Mutating a nanobody against bacterial ribosomal protein bL21

Target, the large ribosomal subunit protein bL21: MYAVIKTGGKQYKVQEGDTLRVEKLEGTENGEIEFNDVLMFSDGENVTLGQPAIEDAIVKGHILEQGKGKKVLIFKFKRRKGYRNLRGHRQQYTAVKIDSILV

Starting binder, a nanobody of 125 residues: QVQLQESGGGLVQPGSSLRLSCAASGFDFSNGGMHWVRQAPGKGPEWVSIIRIIPGNTNYATSVKGRFSISRDNPSKTLYLQMNSLRPEDSAVYYCARGRKRGPNYPSGGEYKYRGQGTQVTVSS

A model of the two together, with the target as the first chain:
Amino acid sequence: MYAVIKTGGKQYKVQEGDTLRVEKLEGTENGEIEFNDVLMFSDGENVTLGQPAIEDAIVKGHILEQGKGKKVLIFKFKRRKGYRNLRGHRQQYTAVKIDSILV
Amino acid sequence: QVQLQESGGGLVQPGSSLRLSCAASGFDFSNGGMHWVRQAPGKGPEWVSIIRIIPGNTNYATSVKGRFSISRDNPSKTLYLQMNSLRPEDSAVYYCARGRKRGPNYPSGGEYKYRGQGTQVTVSS
């Protein structure tokens, strides 16, 4: 049994009990969250497809942590000047645990 | 065009039962959840119940839990609300609804993509 949800412009295949990192969401550790963009659901035998989302389907979970990902180095160049600029960047994320899939 | 048509309301005494119906057309009824919402005079809309796609996936407002039962018949595209042990505070216009809107601009029980015209339930001694 699984669902595909959309959050932060990305899609995730989830099952109850999964832990995943998503684009940063507002909330505190152990705070409840709901994902309302459920694009599909499968119980292993049948598939339900949304158009584009399944109306009133919800995936519930809670926040495990608010964090930042690995540091990513970004190079910038100016060809005429031989300029190089190295810059660090860390993408913010929310770690969540999936508690229930309601379809 | 989407249509939702509620029926089955009326004037009853406290402790009575009523069964509301909602006939749906113009959308894929079986492939999404359905709601009952009620609104008493001078009050905002109050969410009552949801039924989803998977059998047994229902929920109720605390004020009606144990007294009301939501059901659906997908072949006839009909949603039902069995209301038992009715109280005067259950008096309201009852609406069936589809597609609850969410986000900071949509308070709980407020807005839905589709909502019918409602049926009046009055519980009075």

The site comprised target strand residues F41, T48, L49, I58 and L102, and loop residues N36, D43, N46, I54 to A57, and V103. It offered a hydrophobic patch around F41 and V103, an acidic pair in E55 and D56, and accessible backbone groups. All three of the nanobody's binding loops (CDR1 to CDR3) touched it.

Numbering is sequential along each chain and follows no antibody scheme. All structures and effects on binding were computed, not measured.

1. The first candidate carried R100→K in CDR3, where the binder's backbone hydrogen-bonded to target D56. Once this mutation was made, the predicted interaction remained about as strong as in the starting design. K100 made the same bond, which suggested that a backbone contact could tolerate one long, basic side chain in place of another. The mutation was not carried forward.

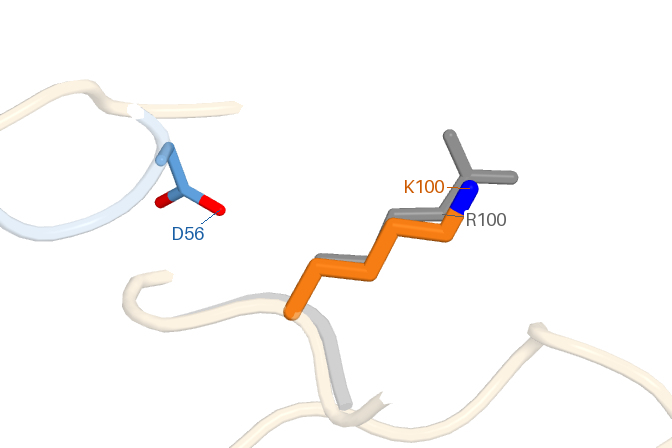
R100→K beside target D56, with the old side chain in gray, the new one in orange and the target in blue. Here and below, any dashes link polar atoms that lie close in one sampled model; some don't hold up in repeat predictions, and the text doesn't count them.

2. R98→T replaced a CDR3 arginine that lay against target E55. The consequence was greatly weakened predicted binding. Threonine only grazed target E55 and D56, and binder R102 lost its salt bridge to target E34. A short, neutral side chain probably lacked the reach and charge to complement the acidic loop, and R98 was retained.

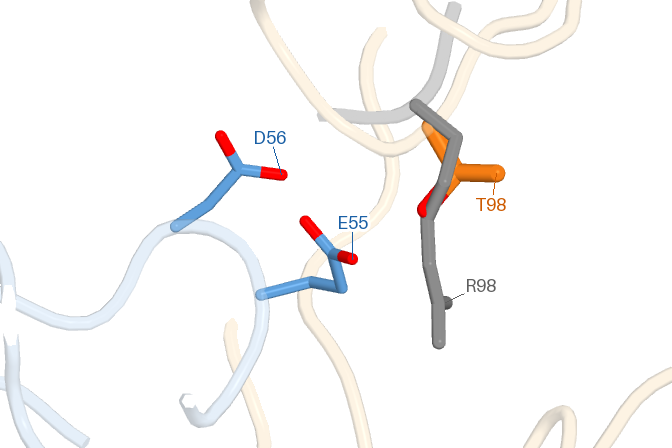
R98→T with target E55 and D56.

3. I54→Y altered a CDR2 residue that rested on target F41 and V103 and shared a backbone hydrogen bond with V103. This candidate's binding was predicted to be stronger than that of the starting design. Tyrosine kept those contacts and added both packing and a hydrogen bond with target D43, although binder R102 lost its salt bridge. A ring with a polar tip seemed to suit a hydrophobic patch with an acidic edge. This became the best design so far.

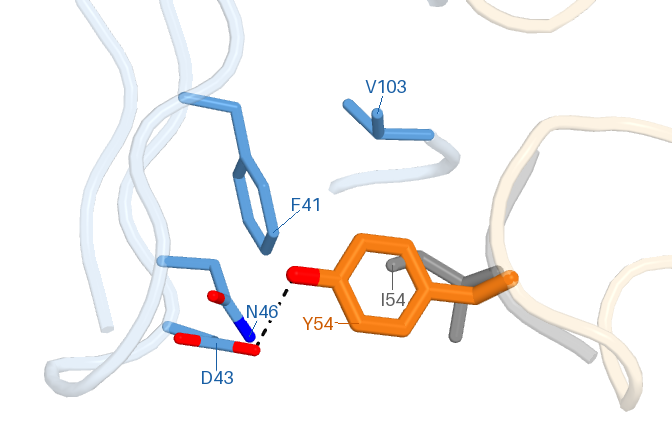
I54→Y with target F41, D43, N46 and V103.

4. I50→L and I53→V changed two CDR2 residues, the first just brushing target D56 and the second resting on V103. Against the target, the candidate was predicted to perform on par with the best design so far. L50 settled against D56 and V53 added contact with target T48. However, binder Y54 lost its bond to D43 and its packing against V103, and binder G99 lost its bond to D56. Gains and losses may have cancelled, and neither mutation was kept.

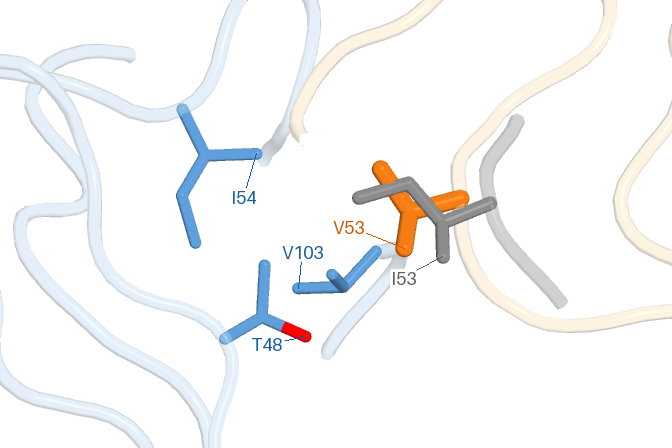
I53→V with target T48, I54 and V103.

5. D28→G removed a CDR1 side chain that scarcely reached target Q51, while Y54→G removed the ring lying against target F41, D43 and V103. The outcome was a marked destabilization of the modelled complex. G28 had no lasting contact, and G54 kept only its backbone bond to V103. Binder I53 gained contact with target T48, but binder N31 lost its bond to target L49. The missing ring was the likelier cause, though neither mutation was tested alone. Both were discarded.

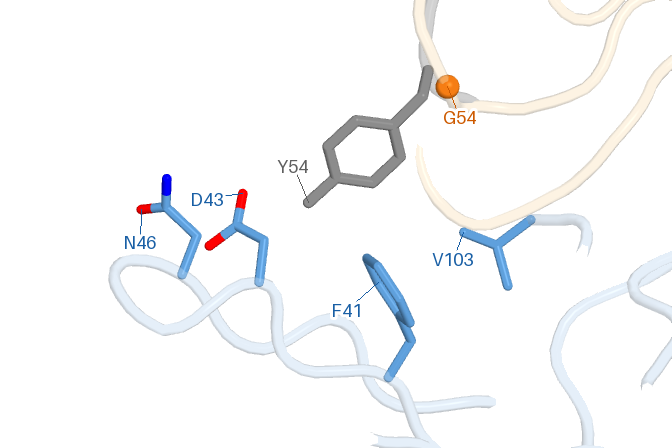
Y54→G with target F41, D43, N46 and V103.

6. N31→L and R102→P were made together. In CDR1, N31 had hydrogen-bonded to the backbone of target L49; in CDR3, R102 had lain against target N36 and hydrogen-bonded to it. Owing to this pair, the predicted complex weakened. L31 only skimmed target T48, Q51, I54 and E55, and P102 made no stable contact. Neither new side chain could form a hydrogen bond, so either might have contributed. The pair was dropped.

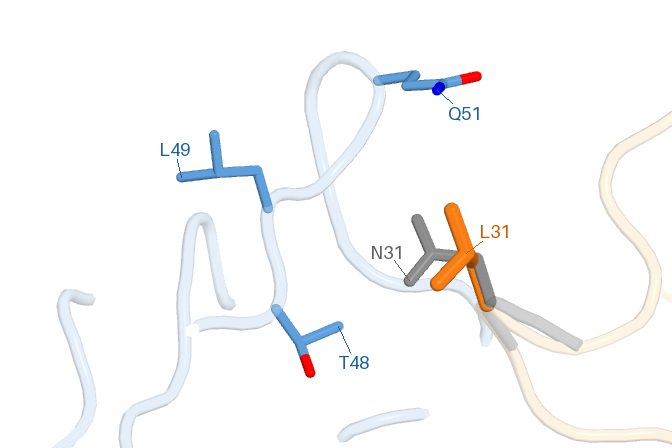
N31→L, from the double mutant, with target T48, L49 and Q51.

7. N31→L was then made alone, again replacing the amide that bonded to target L49. With this mutation in place, the predicted interaction was undermined. Leucine made the same glancing contacts, apparently a poor exchange for a hydrogen bond. It was therefore sufficient for a loss broadly like that of the preceding pair, and N31 stayed.

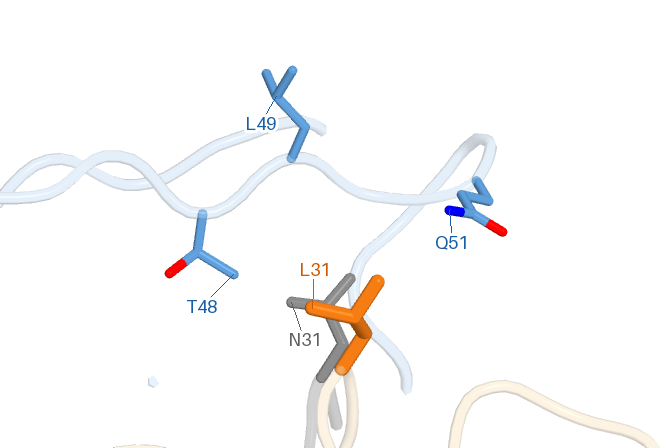
N31→L alone, with target T48, L49 and Q51.

8. G33→R placed a long side chain where the CDR1 backbone hydrogen-bonded to the backbone of target E55. As a consequence, expected binding fell sharply. The binder could not be placed reliably, so no new contacts could be read. Plausibly, the close approach of the two backbones left no room for arginine, however well its charge suited the acidic loop. G33 was retained.

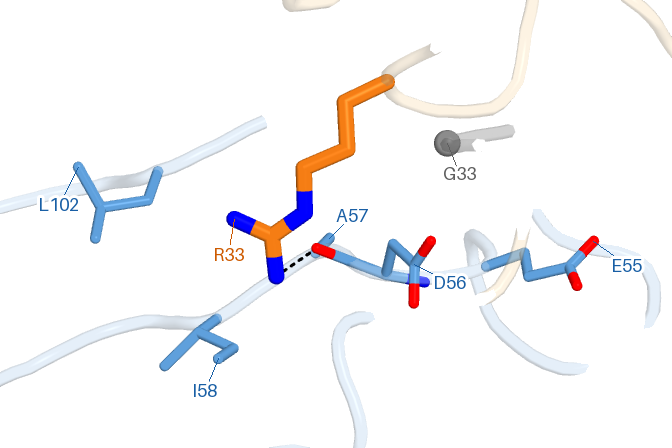
G33→R with target E55, D56, A57, I58 and L102.

9. I53→Y enlarged a CDR2 side chain that sat against target V103. This candidate's computed binding was far weaker than that of the best design so far. Tyrosine contacted target T48, I54 and V103 and hydrogen-bonded to T48 and, through its backbone, to V103. Yet binder N31, now against T48, lost its bond to the target backbone, as did binder N57. The ring may have won its contacts by displacing its neighbours, and it was not kept.

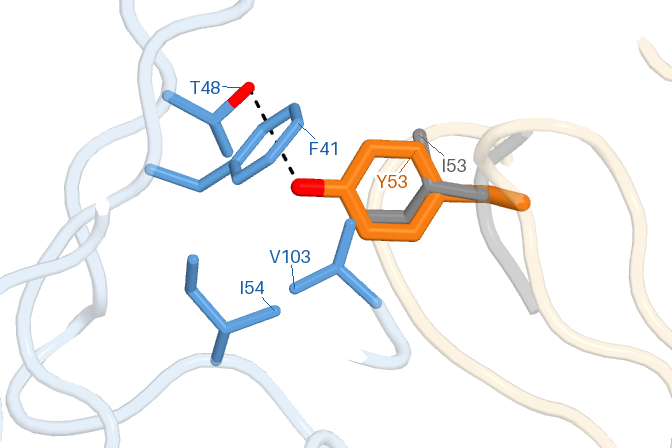
I53→Y with target F41, T48, I54 and V103.

10. Y54→H put a smaller ring in place of the tyrosine that spanned target F41, D43 and V103. Against the target, this candidate was predicted to perform worse than the best design so far. Histidine preserved the contacts with F41 and V103 but lost those with D43, probably for lack of reach. Y54 remained.

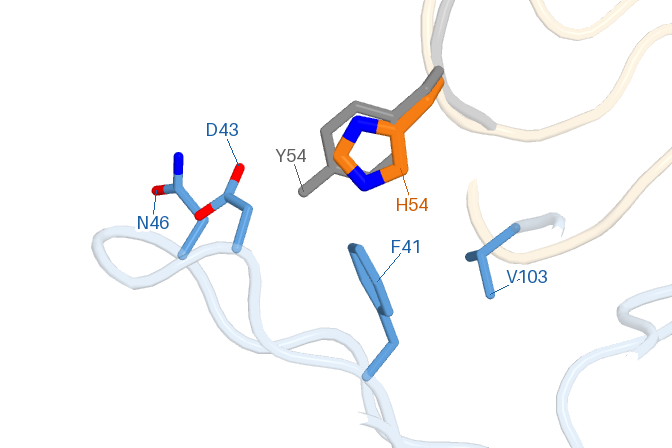
Y54→H with target F41, D43, N46 and V103.

11. G32→A added a methyl group to a CDR1 residue in faint contact with target I54 and E55. The outcome was a less stable predicted complex. A32 made no consistent contact, and its neighbours N31 and G33 both lost their bonds to the target backbone. Binder N57 gained packing with target L102, and binder R98 a salt bridge with E55, but these did not compensate. Glycine, which was retained, probably allowed the loop shape needed for the flanking bonds.

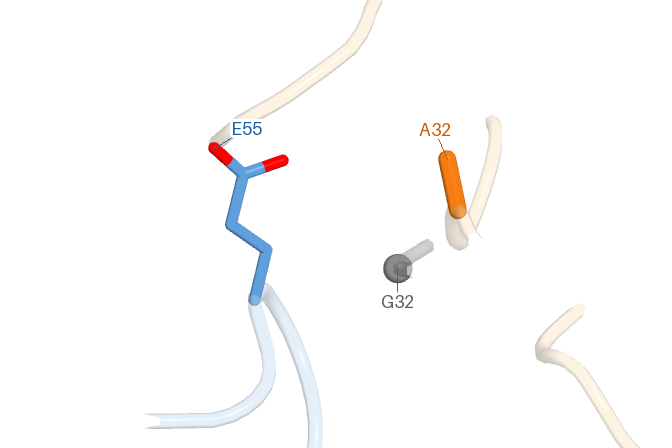
G32→A with target E55.

12. G99→P changed a CDR3 residue whose backbone hydrogen-bonded to target D56. Owing to this mutation, the modelled complex weakened greatly. No trustworthy bound arrangement emerged, leaving only general chemistry as a guide. Proline lacks a backbone NH and restricts the chain's shape, and either property could have broken the hold on D56. G99 stayed.

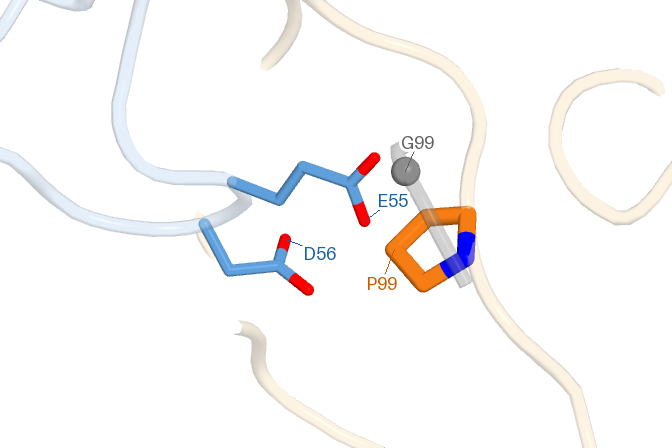
G99→P with target E55 and D56.

13. H35→N was combined with R100→K. In CDR1, H35 had pressed against target D56 and hydrogen-bonded to it, while R100 bonded to the same aspartate through its backbone. Once both mutations were made, the predicted interaction was strengthened. N35 and K100 each kept the bond, but the packing at position 35 disappeared, as did the bond from binder Y54 to target D43. These contacts did not explain the gain. Since R100→K alone had been neutral in the starting design, the smaller N35 may have fitted D56 better, although a joint effect remained possible. Both mutations joined Y54 in the best design so far.

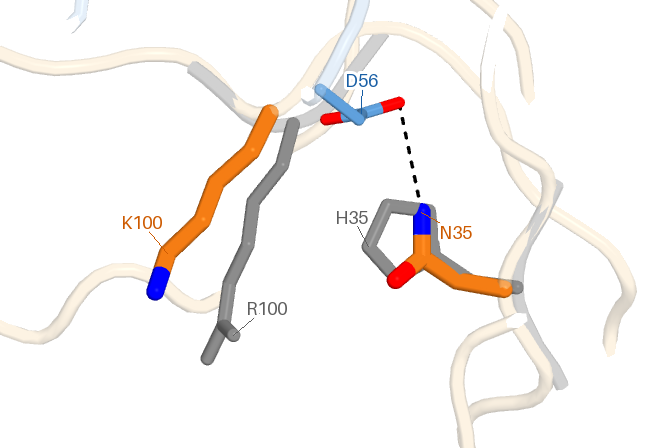
H35→N and R100→K with target D56.

14. R52→K and Y54→K put two lysines into CDR2. R52 had bonded to the backbone of target D56 and lain along L102 and V103, while Y54 covered target F41, D43 and V103. The consequence was much weaker predicted binding. K52 touched only V103, and K54 lost both the D43 contact and the backbone bond to V103. Elsewhere in the binder, I50 and I53 gained packing, while K113 lost its packing against target E55. Lysine probably could not replace the flat guanidinium group, the ring, or both. Neither mutation was kept.

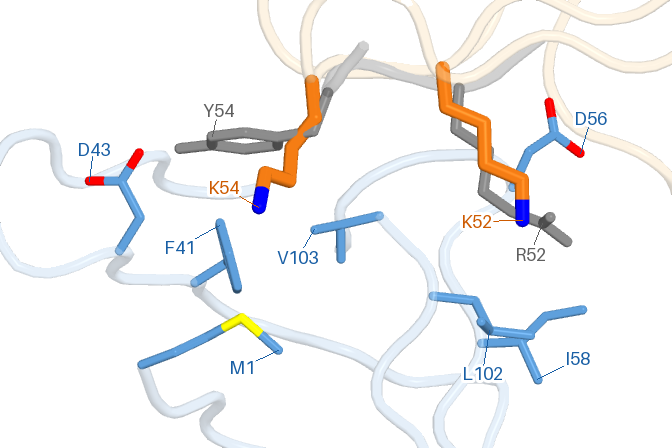
R52→K and Y54→K with target residues including F41, D43, D56, L102 and V103.

15. Y54→W introduced a larger ring at the position contacting target F41, D43 and V103. This candidate's binding was computed to be weaker than that of the best design so far. Tryptophan kept F41, D43 and the backbone bond, but no longer packed against V103. Tyrosine, the only residue tried here that spanned all three, seemed the better fit and was retained.

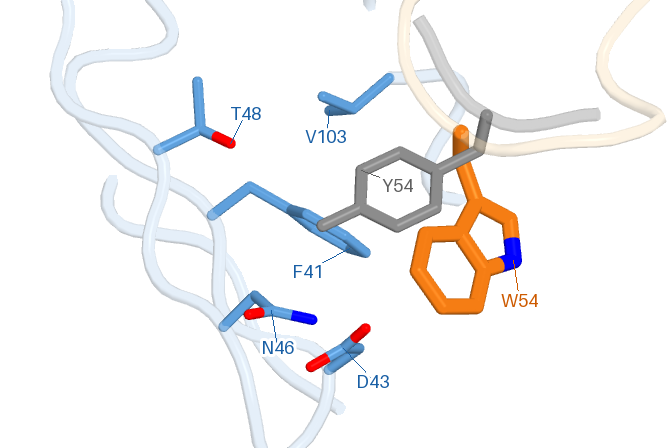
Y54→W with target F41, D43, N46, T48 and V103.

16. N31→V and R102→G replaced the binder side chains that hydrogen-bonded to target L49 and N36, respectively. Against the target, the candidate was expected to perform far worse than the best design so far. Both bonds vanished, and G102 hardly reached N36. Binder V31 and I53 lay against target T48, while binder Y54 lost its packing with target V103. Nonpolar contact again seemed a poor substitute for hydrogen bonds, though the share of each mutation was unknown. Both were discarded.

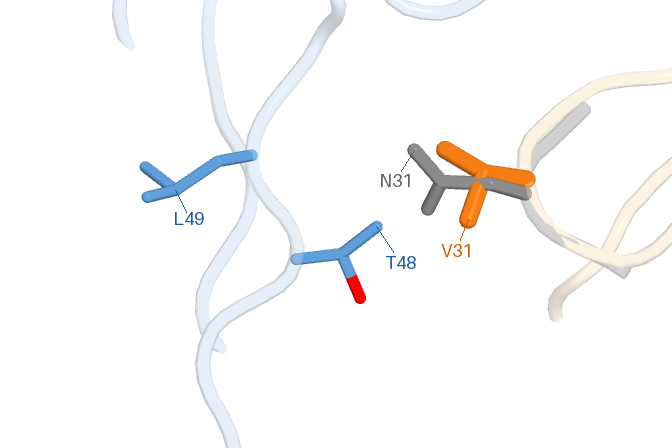
N31→V with target T48 and L49.

17. N57→V replaced a CDR2 amide that hydrogen-bonded to the backbone of target V103. The outcome was a destabilization of the predicted complex. Valine only brushed target L102 and V103, and the missing bond probably accounted for the loss. N57 was kept.

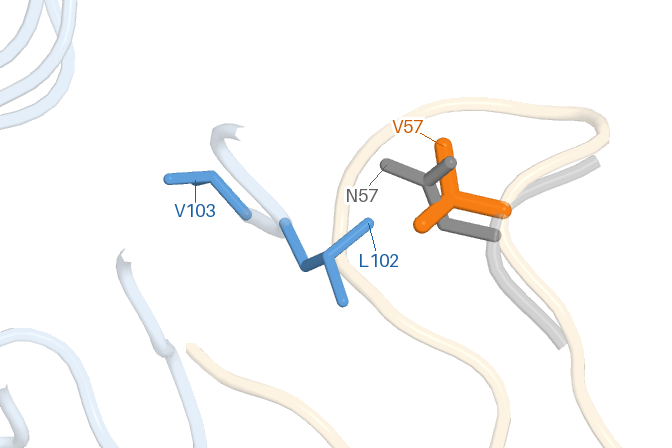
N57→V with target L102 and V103.

The best design overall was candidate 13, carrying H35→N, I54→Y and R100→K. It was predicted to bind better than the starting nanobody, and its interface was modelled with moderate confidence.

Final sequence: QVQLQESGGGLVQPGSSLRLSCAASGFDFSNGGMNWVRQAPGKGPEWVSIIRIYPGNTNYATSVKGRFSISRDNPSKTLYLQMNSLRPEDSAVYYCARGKKRGPNYPSGGEYKYRGQGTQVTVSS

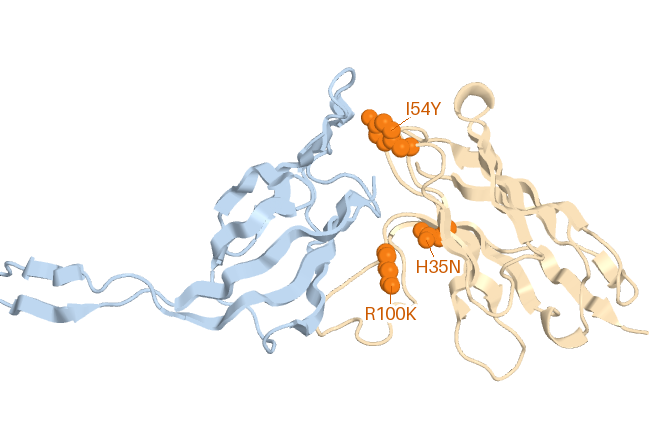
The final complex, with the target in pale blue, the binder in pale orange and the side chains that differ from the start as orange spheres.

At the target's hydrophobic patch, the predictions favored tyrosine at binder position 54, spanning target F41, D43 and V103, and a compact aliphatic residue at 53. Alongside them, binder R52 and N57 bonded to the target backbone, although R52 was only changed as part of a pair. In CDR1, they favored asparagine at 31 for its bond to target L49.

At target E55 and D56, they favored arginine at binder position 98, glycines at 32, 33 and 99, and probably asparagine at 35. Position 100 acted through its backbone and accepted either arginine or lysine. Binder K113 formed a salt bridge with target E55 and binder R102 bonded to target N36, but their individual contributions were not tested.

The changes to avoid, by these predictions, were replacing those glycines, shortening R98, putting a bulky ring at 53, resizing the ring at 54, and exchanging hydrogen-bonding amides for nonpolar side chains. Extra contacts did not pay when they came at the expense of hydrogen bonds to the target's backbone.